Researcher: The surface our minibinder covers on the Branchiostoma UPF0235 protein C15orf40-like is mostly loop with a little strand, where proline, glycine and alanine lie among longer polar side chains.

The target sequence is: MPKKQSARGRGKAEKARATTEPVTQASPVTQGKDGSILVAIHAKPGAKANAITDVTAETVGVQIAAPPAEGEANAELCRYLAAVLEVKKSAVSLERGAKSREKSVRVDAPGTTVDVILQRIKAETS

The starting binder is: SRYREIYERLREEAGFSDEEFDRLFDYYFENWEMFYRDDWVEEMARALGFSEEQERLLRRYLSGDPSALWYIWQYYEQDLARRQQ

Co-folded model of the target and the binder:
């Protein structure tokens, strides 16, 4: 029975697990050079309840139970994500996009990985 | 706060009942992304069949303030919770 020769020599399987996985490159959750993790957010404030609405290759869609006022929505987003990721509130901060619906949230918590974060986010997606 | 005052005026002057507030906020939260648009109040009042006076007062208090309904909802929920004790 002829076996289709898997491209083991393509060199992606080991590298993907060791350094850069395709999910990391095409993922809303990435690891920065300082070891912190960044989550790309499409923010939807003014909602009745917090929820993860969708996960795309570019962003995590989050509806936020806070008024559209920038500071309140940003604070609630970080509080909600800390709860979803089961990390301390202080481990989650806004890295970029304070005045934009396109935000980058930083997660700096020991023992937390890109894969764990992505799994928890996908598990919360409604 | 001014949002508490707005809530009280809508209840007392415009005569919004609990049923009307429930319908208003259900509509609002099912369409909440639309409140970033300027014509939002007129569409809501038409969809819910609010009186001309109710629409006029809503437009007066809500136009240009995308946070208003969210805060007014909070005071409505607090008011309901207090009355049920």
């Amino acid at each position: 029975m002829p076996k289709k020769q898997s491209a083991r020599g393509r060199g992606k399987a080991e590298k993907a697990r060791a350094t850069t996985e395709p999910v990391t490159q095409a993922s809303p959750v990435t690891q920065g050079k300082d070891g912190s993790i960044l989550v790309a957010i499409h923010a939807k404030p003014g909602a009745k309840a917090n929820a993860i609405t969708d996960v795309t290759a570019e962003t995590v869609g989050v509806q936020i139970a806070a008024p559209p006022a920038e500071g309140e929505a940003n604070a609630e987003l970080c509080r909600y994500l800390a709860a979803v990721l089961e990390v301390k509130k202080s481990a989650v901060s806004l890295e970029r996009g304070a005045k934009s619906r396109e935000k980058s949230v930083r997660v700096d918590a020991p023992g937390t990985t890109v894969d764990v974060i992505l799994q928890r986010i996908k598990a919360e997606t409604s | 706060s001014r949002y508490r005052e707005i809530y009280e005026r809508l209840r007392e002057e415009a005569g919004f009942s609990d049923e009307e507030f429930d319908r208003l906020f259900d509509y609002y939260f099912e369409n909440w992304e639309m409140f970033y648009r300027d014509d939002w109040v007129e569409e809501m009042a038409r969809a819910l069949g609010f009186s001309e006076e109710q629409e006029r007062l809503l437009r007066r208090y809500l136009s240009g303030d995308p946070s208003a309904l969210w805060y007014i909802w909070q005071y409505y929920e607090q008011d309901l919770a207090r009355r049920q004790q």

How do they meet?

Modeller: Every structure and effect on binding here is a computed estimate, untested by experiment. From the binder's second helix, Phe29, Trp32, Phe35 and Tyr36 gather around the target stretch from Lys44 to Lys48. From its fifth helix, Trp70 bridges that stretch and the target loop around Pro67, Tyr71 meets target Pro67 and Glu72, and Trp73 lies against target Lys48. Each candidate is compared with the parent sequence, the best design up to that point.

Researcher: What does D26E+W73F do?

Modeller: It is predicted to diminish binding. Binder Asp26 has no lasting contact with the target, while Trp73 rests on target Lys48. Phenylalanine offers a lysine less ring surface, which may matter, but the candidate cannot be placed reliably and neither swap is isolated. The parent sequence stays.

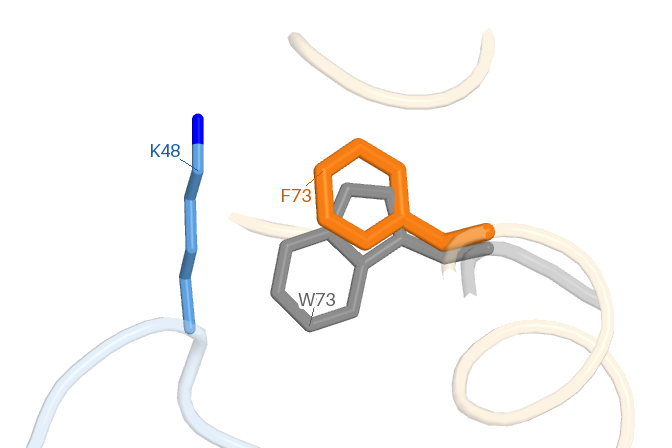
W73F beside target Lys48, with the old side chain in gray, the new one in orange and the target in blue. Dashes in these pictures mark polar contacts in a single prediction; only those that persist from model to model count as bonds in the text.

Researcher: And W70E?

Modeller: This swap is predicted to be deleterious and is dropped. Binder Trp70 spreads over target Gly46, Ala65, Ala66 and Pro67 and hydrogen-bonds to the backbone of Ala47. No dependable pose emerges with glutamate, which presumably can neither cover that nonpolar patch nor replace the indole as a hydrogen-bond donor.

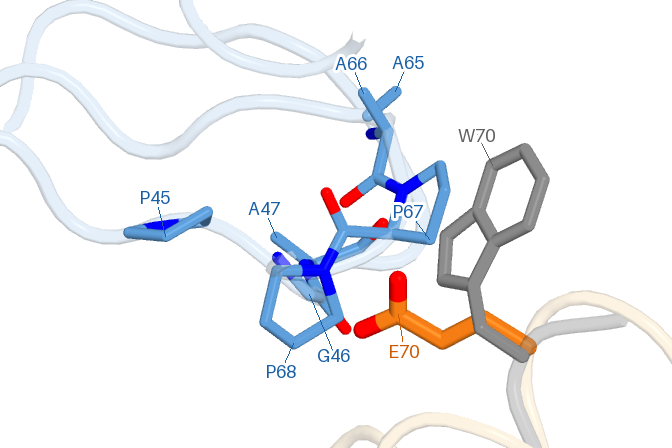
W70E overlaid on the parent's pose, among target Gly46, Ala47, Ala65, Ala66 and Pro67.

Researcher: What about S67A?

Modeller: It is predicted to boost binding. Binder Ser67 only grazes target Pro67, Pro68 and Ala69, whereas alanine settles against Pro68. A methyl group plausibly suits the nonpolar proline ring. This candidate becomes the parent sequence.

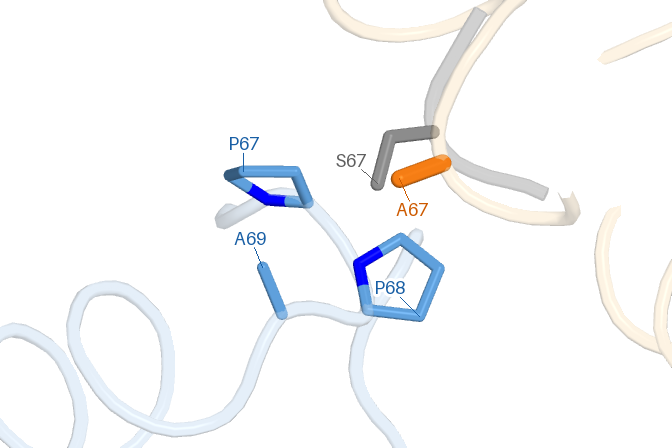
S67A next to target Pro67, Pro68 and Ala69.

Researcher: How does R4E+W32T+D38P+R60E fare?

Modeller: Binding is predicted to diminish, so these swaps are left behind. Binder positions 4, 38 and 60 make no stable contact before or after. Binder Trp32, however, covers target Lys44, Pro45, Gly46, Ala47 and Gln63, and the short threonine holds none of them. That loss is the likeliest cause, though the other swaps could affect the fold.

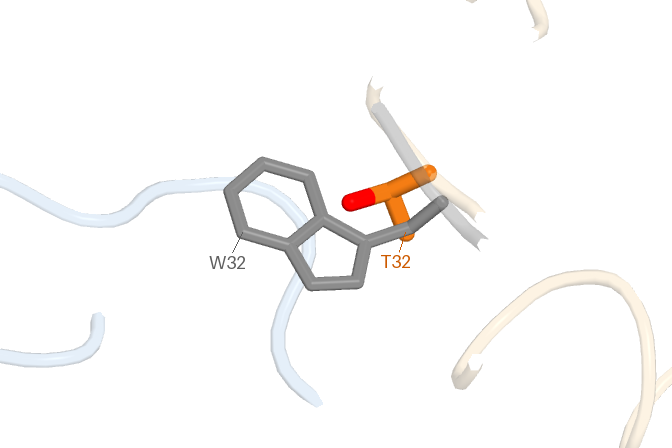
W32T with the old binder overlaid on the new pose and no target residue near enough to draw.

Researcher: What happens with Y28F+F29W+Y36N+Y71E?

Modeller: The set is predicted to be strongly deleterious. In the parent sequence, Tyr28 skims target Gly46, Phe29 lies on Ala47 and Lys48, Tyr36 bonds to the Pro45 backbone and leans on Arg101, and Tyr71 meets Pro67 and bonds to Glu72. The candidate has no trustworthy pose. Asparagine may fall short of the backbone, and glutamate may repel target Glu72, but the blame cannot be divided. Nothing carries forward.

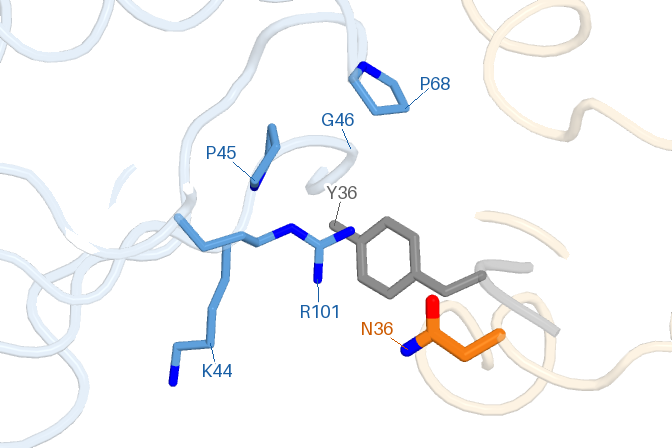
Y36N overlaid on the parent's pose, near target Pro45, Pro68 and Arg101.

Researcher: And A67V?

Modeller: Valine is predicted to diminish binding sharply, so alanine stays. Binder Ala67 sits against target Pro68, and with valine the binder's placement becomes uncertain. The branched side chain may be too bulky so close to the loop, and it is also less suited to a helix.

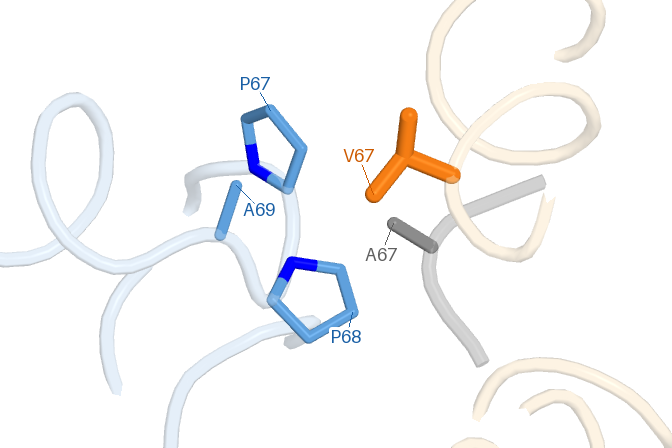
A67V facing target Pro67, Pro68 and Ala69.

Researcher: What does R60E do alone?

Modeller: It is predicted to be neutral and is not adopted. Neither arginine nor glutamate at this site on the binder's fourth helix engages the target steadily. That suggests the earlier candidate containing R60E suffers from its other swaps.

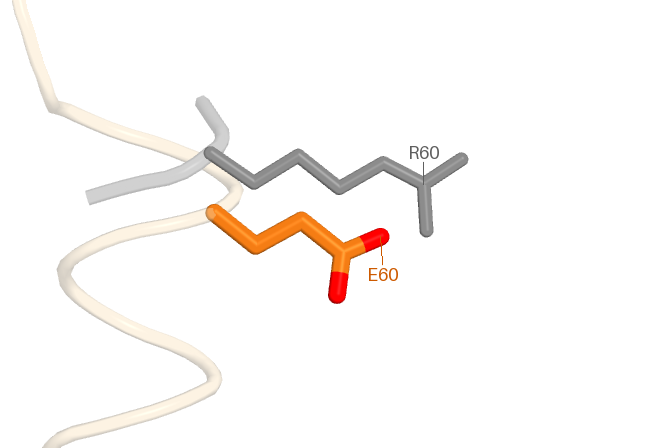
R60E, with no target residue close enough to show.

Researcher: How about W32Y+A67S?

Modeller: The pair is predicted to be beneficial and gives the new parent sequence. Binder Tyr32 still covers target Lys44 through Ala47, though it lets go of Gln63. Binder Tyr28 gains a hydrogen bond to the target Gly46 backbone and binder Glu33 meets target Lys44, while binder Tyr36 leaves target Arg101. The restored Ser67 again only brushes the target loop. Since alanine is favored there in the single swap, the gain probably comes from Tyr32, whose smaller ring may let its neighbors settle closer.

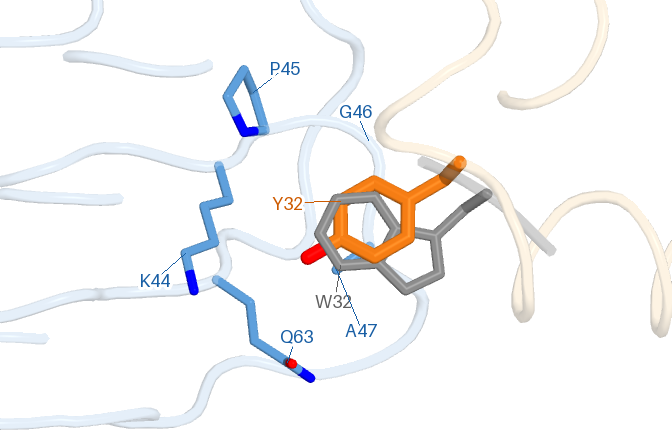
W32Y with target Lys44, Pro45, Gly46, Ala47 and Gln63.

Researcher: What comes of A45V+P66K+I72V+Y75V?

Modeller: Together they are predicted to boost binding, and all carry forward. Binder Pro66 hardly reaches target Pro68, but lysine lies against it, probably using the hydrocarbon part of its chain. Binder Tyr36 also picks up packing against target Pro45 and Arg101 and a hydrogen bond to the Pro45 backbone. The valines, like the residues they replace, make no persistent contact, so any contribution from them is presumably indirect. No single swap can take the credit.

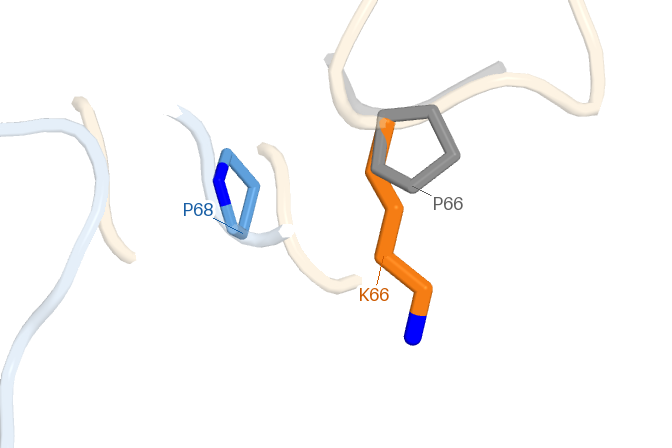
P66K beside target Pro68.

Researcher: And Y32T+W70I+Y71V+W73Q?

Modeller: This candidate is predicted to be highly deleterious and is discarded. It removes the binder rings that cover target Lys44 through Lys48 and Ala65 through Pro67, along with hydrogen bonds to target Ala47 and Glu72. There is no reliable pose to inspect, but the smaller replacements probably leave too much of that surface bare.

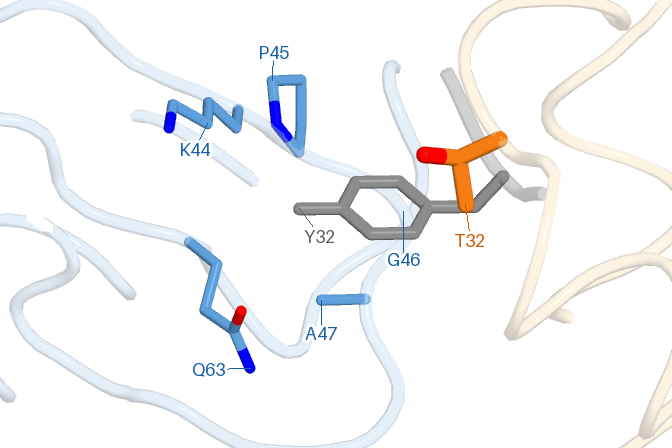
Y32T overlaid on the parent's pose, by target Lys44 through Ala47 and Gln63.

Researcher: What about Y32R+Y71W?

Modeller: Predicted binding diminishes greatly, and the parent sequence stands. Binder Arg32 keeps target Gly46 and Ala47 but loses Lys44 and Pro45, perhaps because its positive charge sits poorly near the lysine. Binder Glu33 and Tyr36 lose their hold on target Lys44 and Pro45 too. Binder Trp71 still touches target Pro67 and Glu72, without the hydrogen bond. Either swap could contribute.

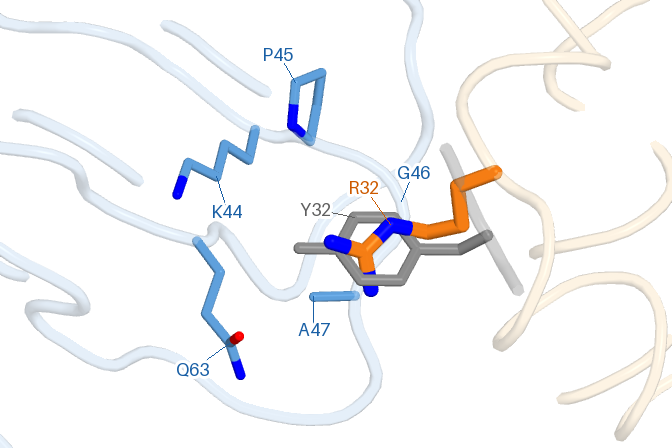
Y32R alongside target Lys44 through Ala47 and Gln63.

Researcher: How does Y28F+Y32W compare?

Modeller: It is predicted to be strongly deleterious and is set aside. Binder position 28 only skims target Gly46 with either ring, though phenylalanine lacks the hydroxyl that can bond there. Binder Trp32 now reaches target Lys44 and Pro45 but misses Gly46 and Ala47, and binder Glu33 and Tyr36 come away from target Lys44 and Pro45. Tryptophan covers this whole stretch in the starting design, so its fit seems to depend on the surrounding residues.

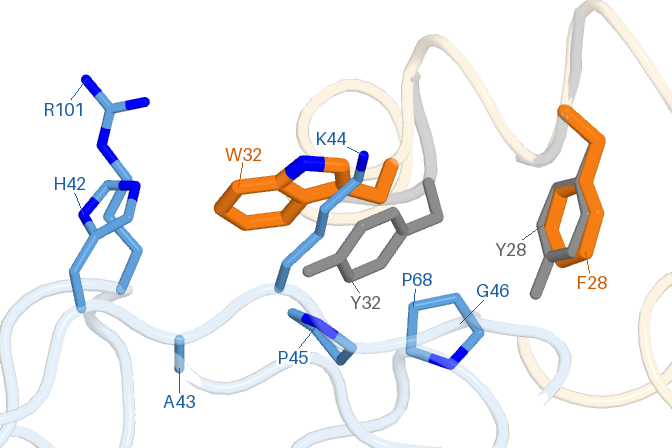
Y28F+Y32W with the old binder overlaid on the new pose, near target Lys44, Pro45 and Gly46.

Researcher: And Y32N+Y71T?

Modeller: These swaps are predicted to diminish binding substantially, and neither is kept. Binder Asn32 hydrogen-bonds to the target Gly46 backbone but gives up the ring's broad packing, and binder Thr71 no longer holds target Pro67 or Glu72. Binder Glu33 and Tyr36 again lose target Lys44 and Pro45. A new hydrogen bond apparently cannot repay so much lost contact.

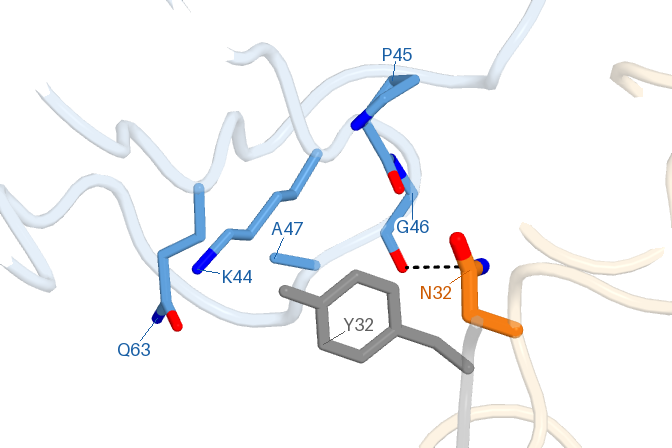
Y32N with target Lys44 through Ala47 and Gln63.

Researcher: What does F29W+Y32D+S67L+W70L give?

Modeller: The prediction is a severely deleterious effect, leaving the parent sequence unchanged. Binder Phe29, Tyr32 and Trp70 normally converge around target Ala47, with binder Ser67 just touching the proline-rich loop. The candidate's pose is unresolved. It plausibly combines lost ring surface at binder positions 32 and 70 with crowding at 29 and 67.

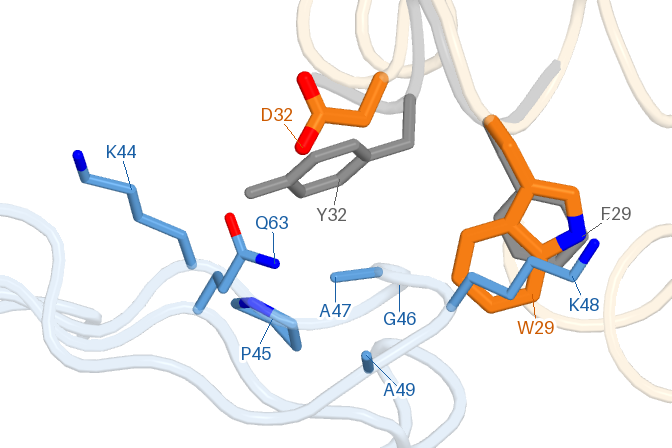
F29W+Y32D overlaid on the parent's pose, along target Lys44 through Ala49 and Gln63.

Researcher: How about Y28E+E33R+Y36I+K66M?

Modeller: It is predicted to diminish binding steeply and goes no further. In the parent sequence these binder positions meet target Gly46 (lightly), Lys44, Pro45 with Arg101, and Pro68, respectively. Without a credible pose I can only infer that arginine puts like charge beside target Lys44, and that isoleucine forfeits the tyrosine's bond to the Pro45 backbone.

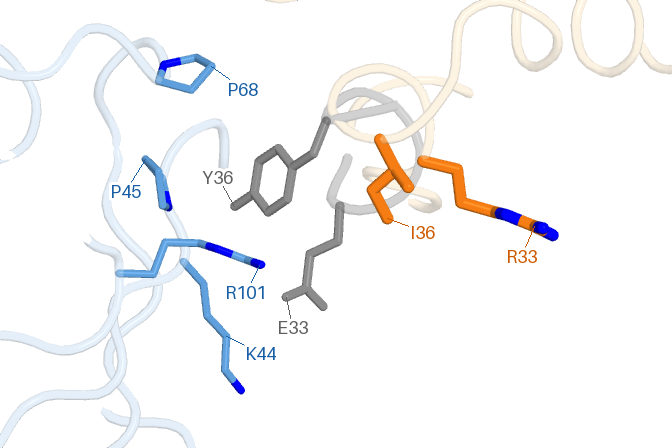
E33R+Y36I overlaid on the parent's pose, with target Lys44, Pro45, Pro68 and Arg101.

Researcher: And Y71L+Q74K?

Modeller: This candidate is predicted to be beneficial and becomes the parent sequence. Binder Leu71 stays against target Pro67 but gives up the packing and hydrogen bond with Glu72, so that bond appears dispensable. Binder position 74 has no consistent contact as glutamine or lysine. Leucine may suit the proline ring, and lysine may improve the charge balance, but the contacts alone do not explain the gain.

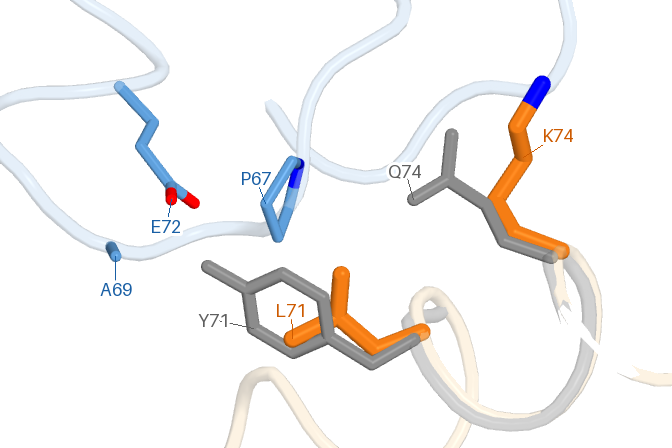
Y71L+Q74K near target Pro67, Ala69 and Glu72.

Researcher: What does F29Y do?

Modeller: It is predicted to be strongly deleterious, so phenylalanine stays. Either ring at binder position 29 lies on target Ala47 and Lys48, leaving no explanation in the contacts. One possibility is that the added hydroxyl is partly buried without a partner.

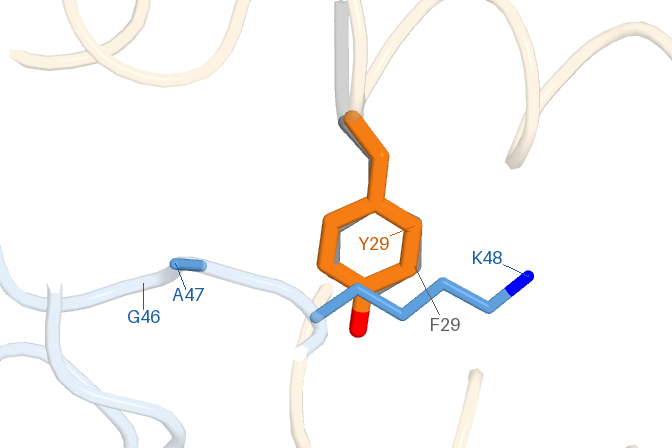
F29Y beside target Gly46, Ala47 and Lys48.

Researcher: Which design comes out best overall?

Modeller: The one carrying W32Y+A45V+P66K+Y71L+I72V+Q74K+Y75V relative to the start. Together these swaps are predicted to boost binding greatly, and the interface is modelled with confidence.

Its sequence is: SRYREIYERLREEAGFSDEEFDRLFDYYFENYEMFYRDDWVEEMVRALGFSEEQERLLRRYLSGDKSALWLVWKVYEQDLARRQQ

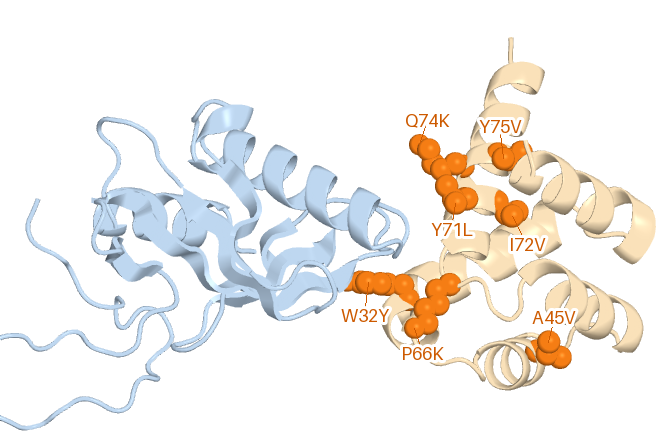
The whole final complex, with the target pale blue, the binder pale orange and side chains that differ from the start as orange spheres.

Researcher: So what does this target want from a binder?

Modeller: The predictions favor aromatic rings laid over its small residues, with hydrogen bonds to its exposed backbone. On the binder's second helix, that means Phe29 against target Ala47 and Lys48, Tyr32 across Lys44 through Ala47, and Tyr28 and Tyr36 bonding to the target backbone at Gly46 and Pro45. Binder Glu33 supplies an opposite charge beside target Lys44. On the fifth helix, Trp70 bridges both target segments and Trp73 covers target Lys48.

Along the target's proline-rich loop, they favor a small residue at binder position 67, either alanine or serine, which in the final model bonds to the target Ala69 backbone. Binder Lys66 and Leu71 offer hydrocarbon surface to target Pro68 and Pro67.

Single swaps argue against tyrosine at binder position 29, valine at 67 and glutamate at 70. Less directly, combined swaps argue against short or charged residues at 32, and against removing the rings at 36 and 73.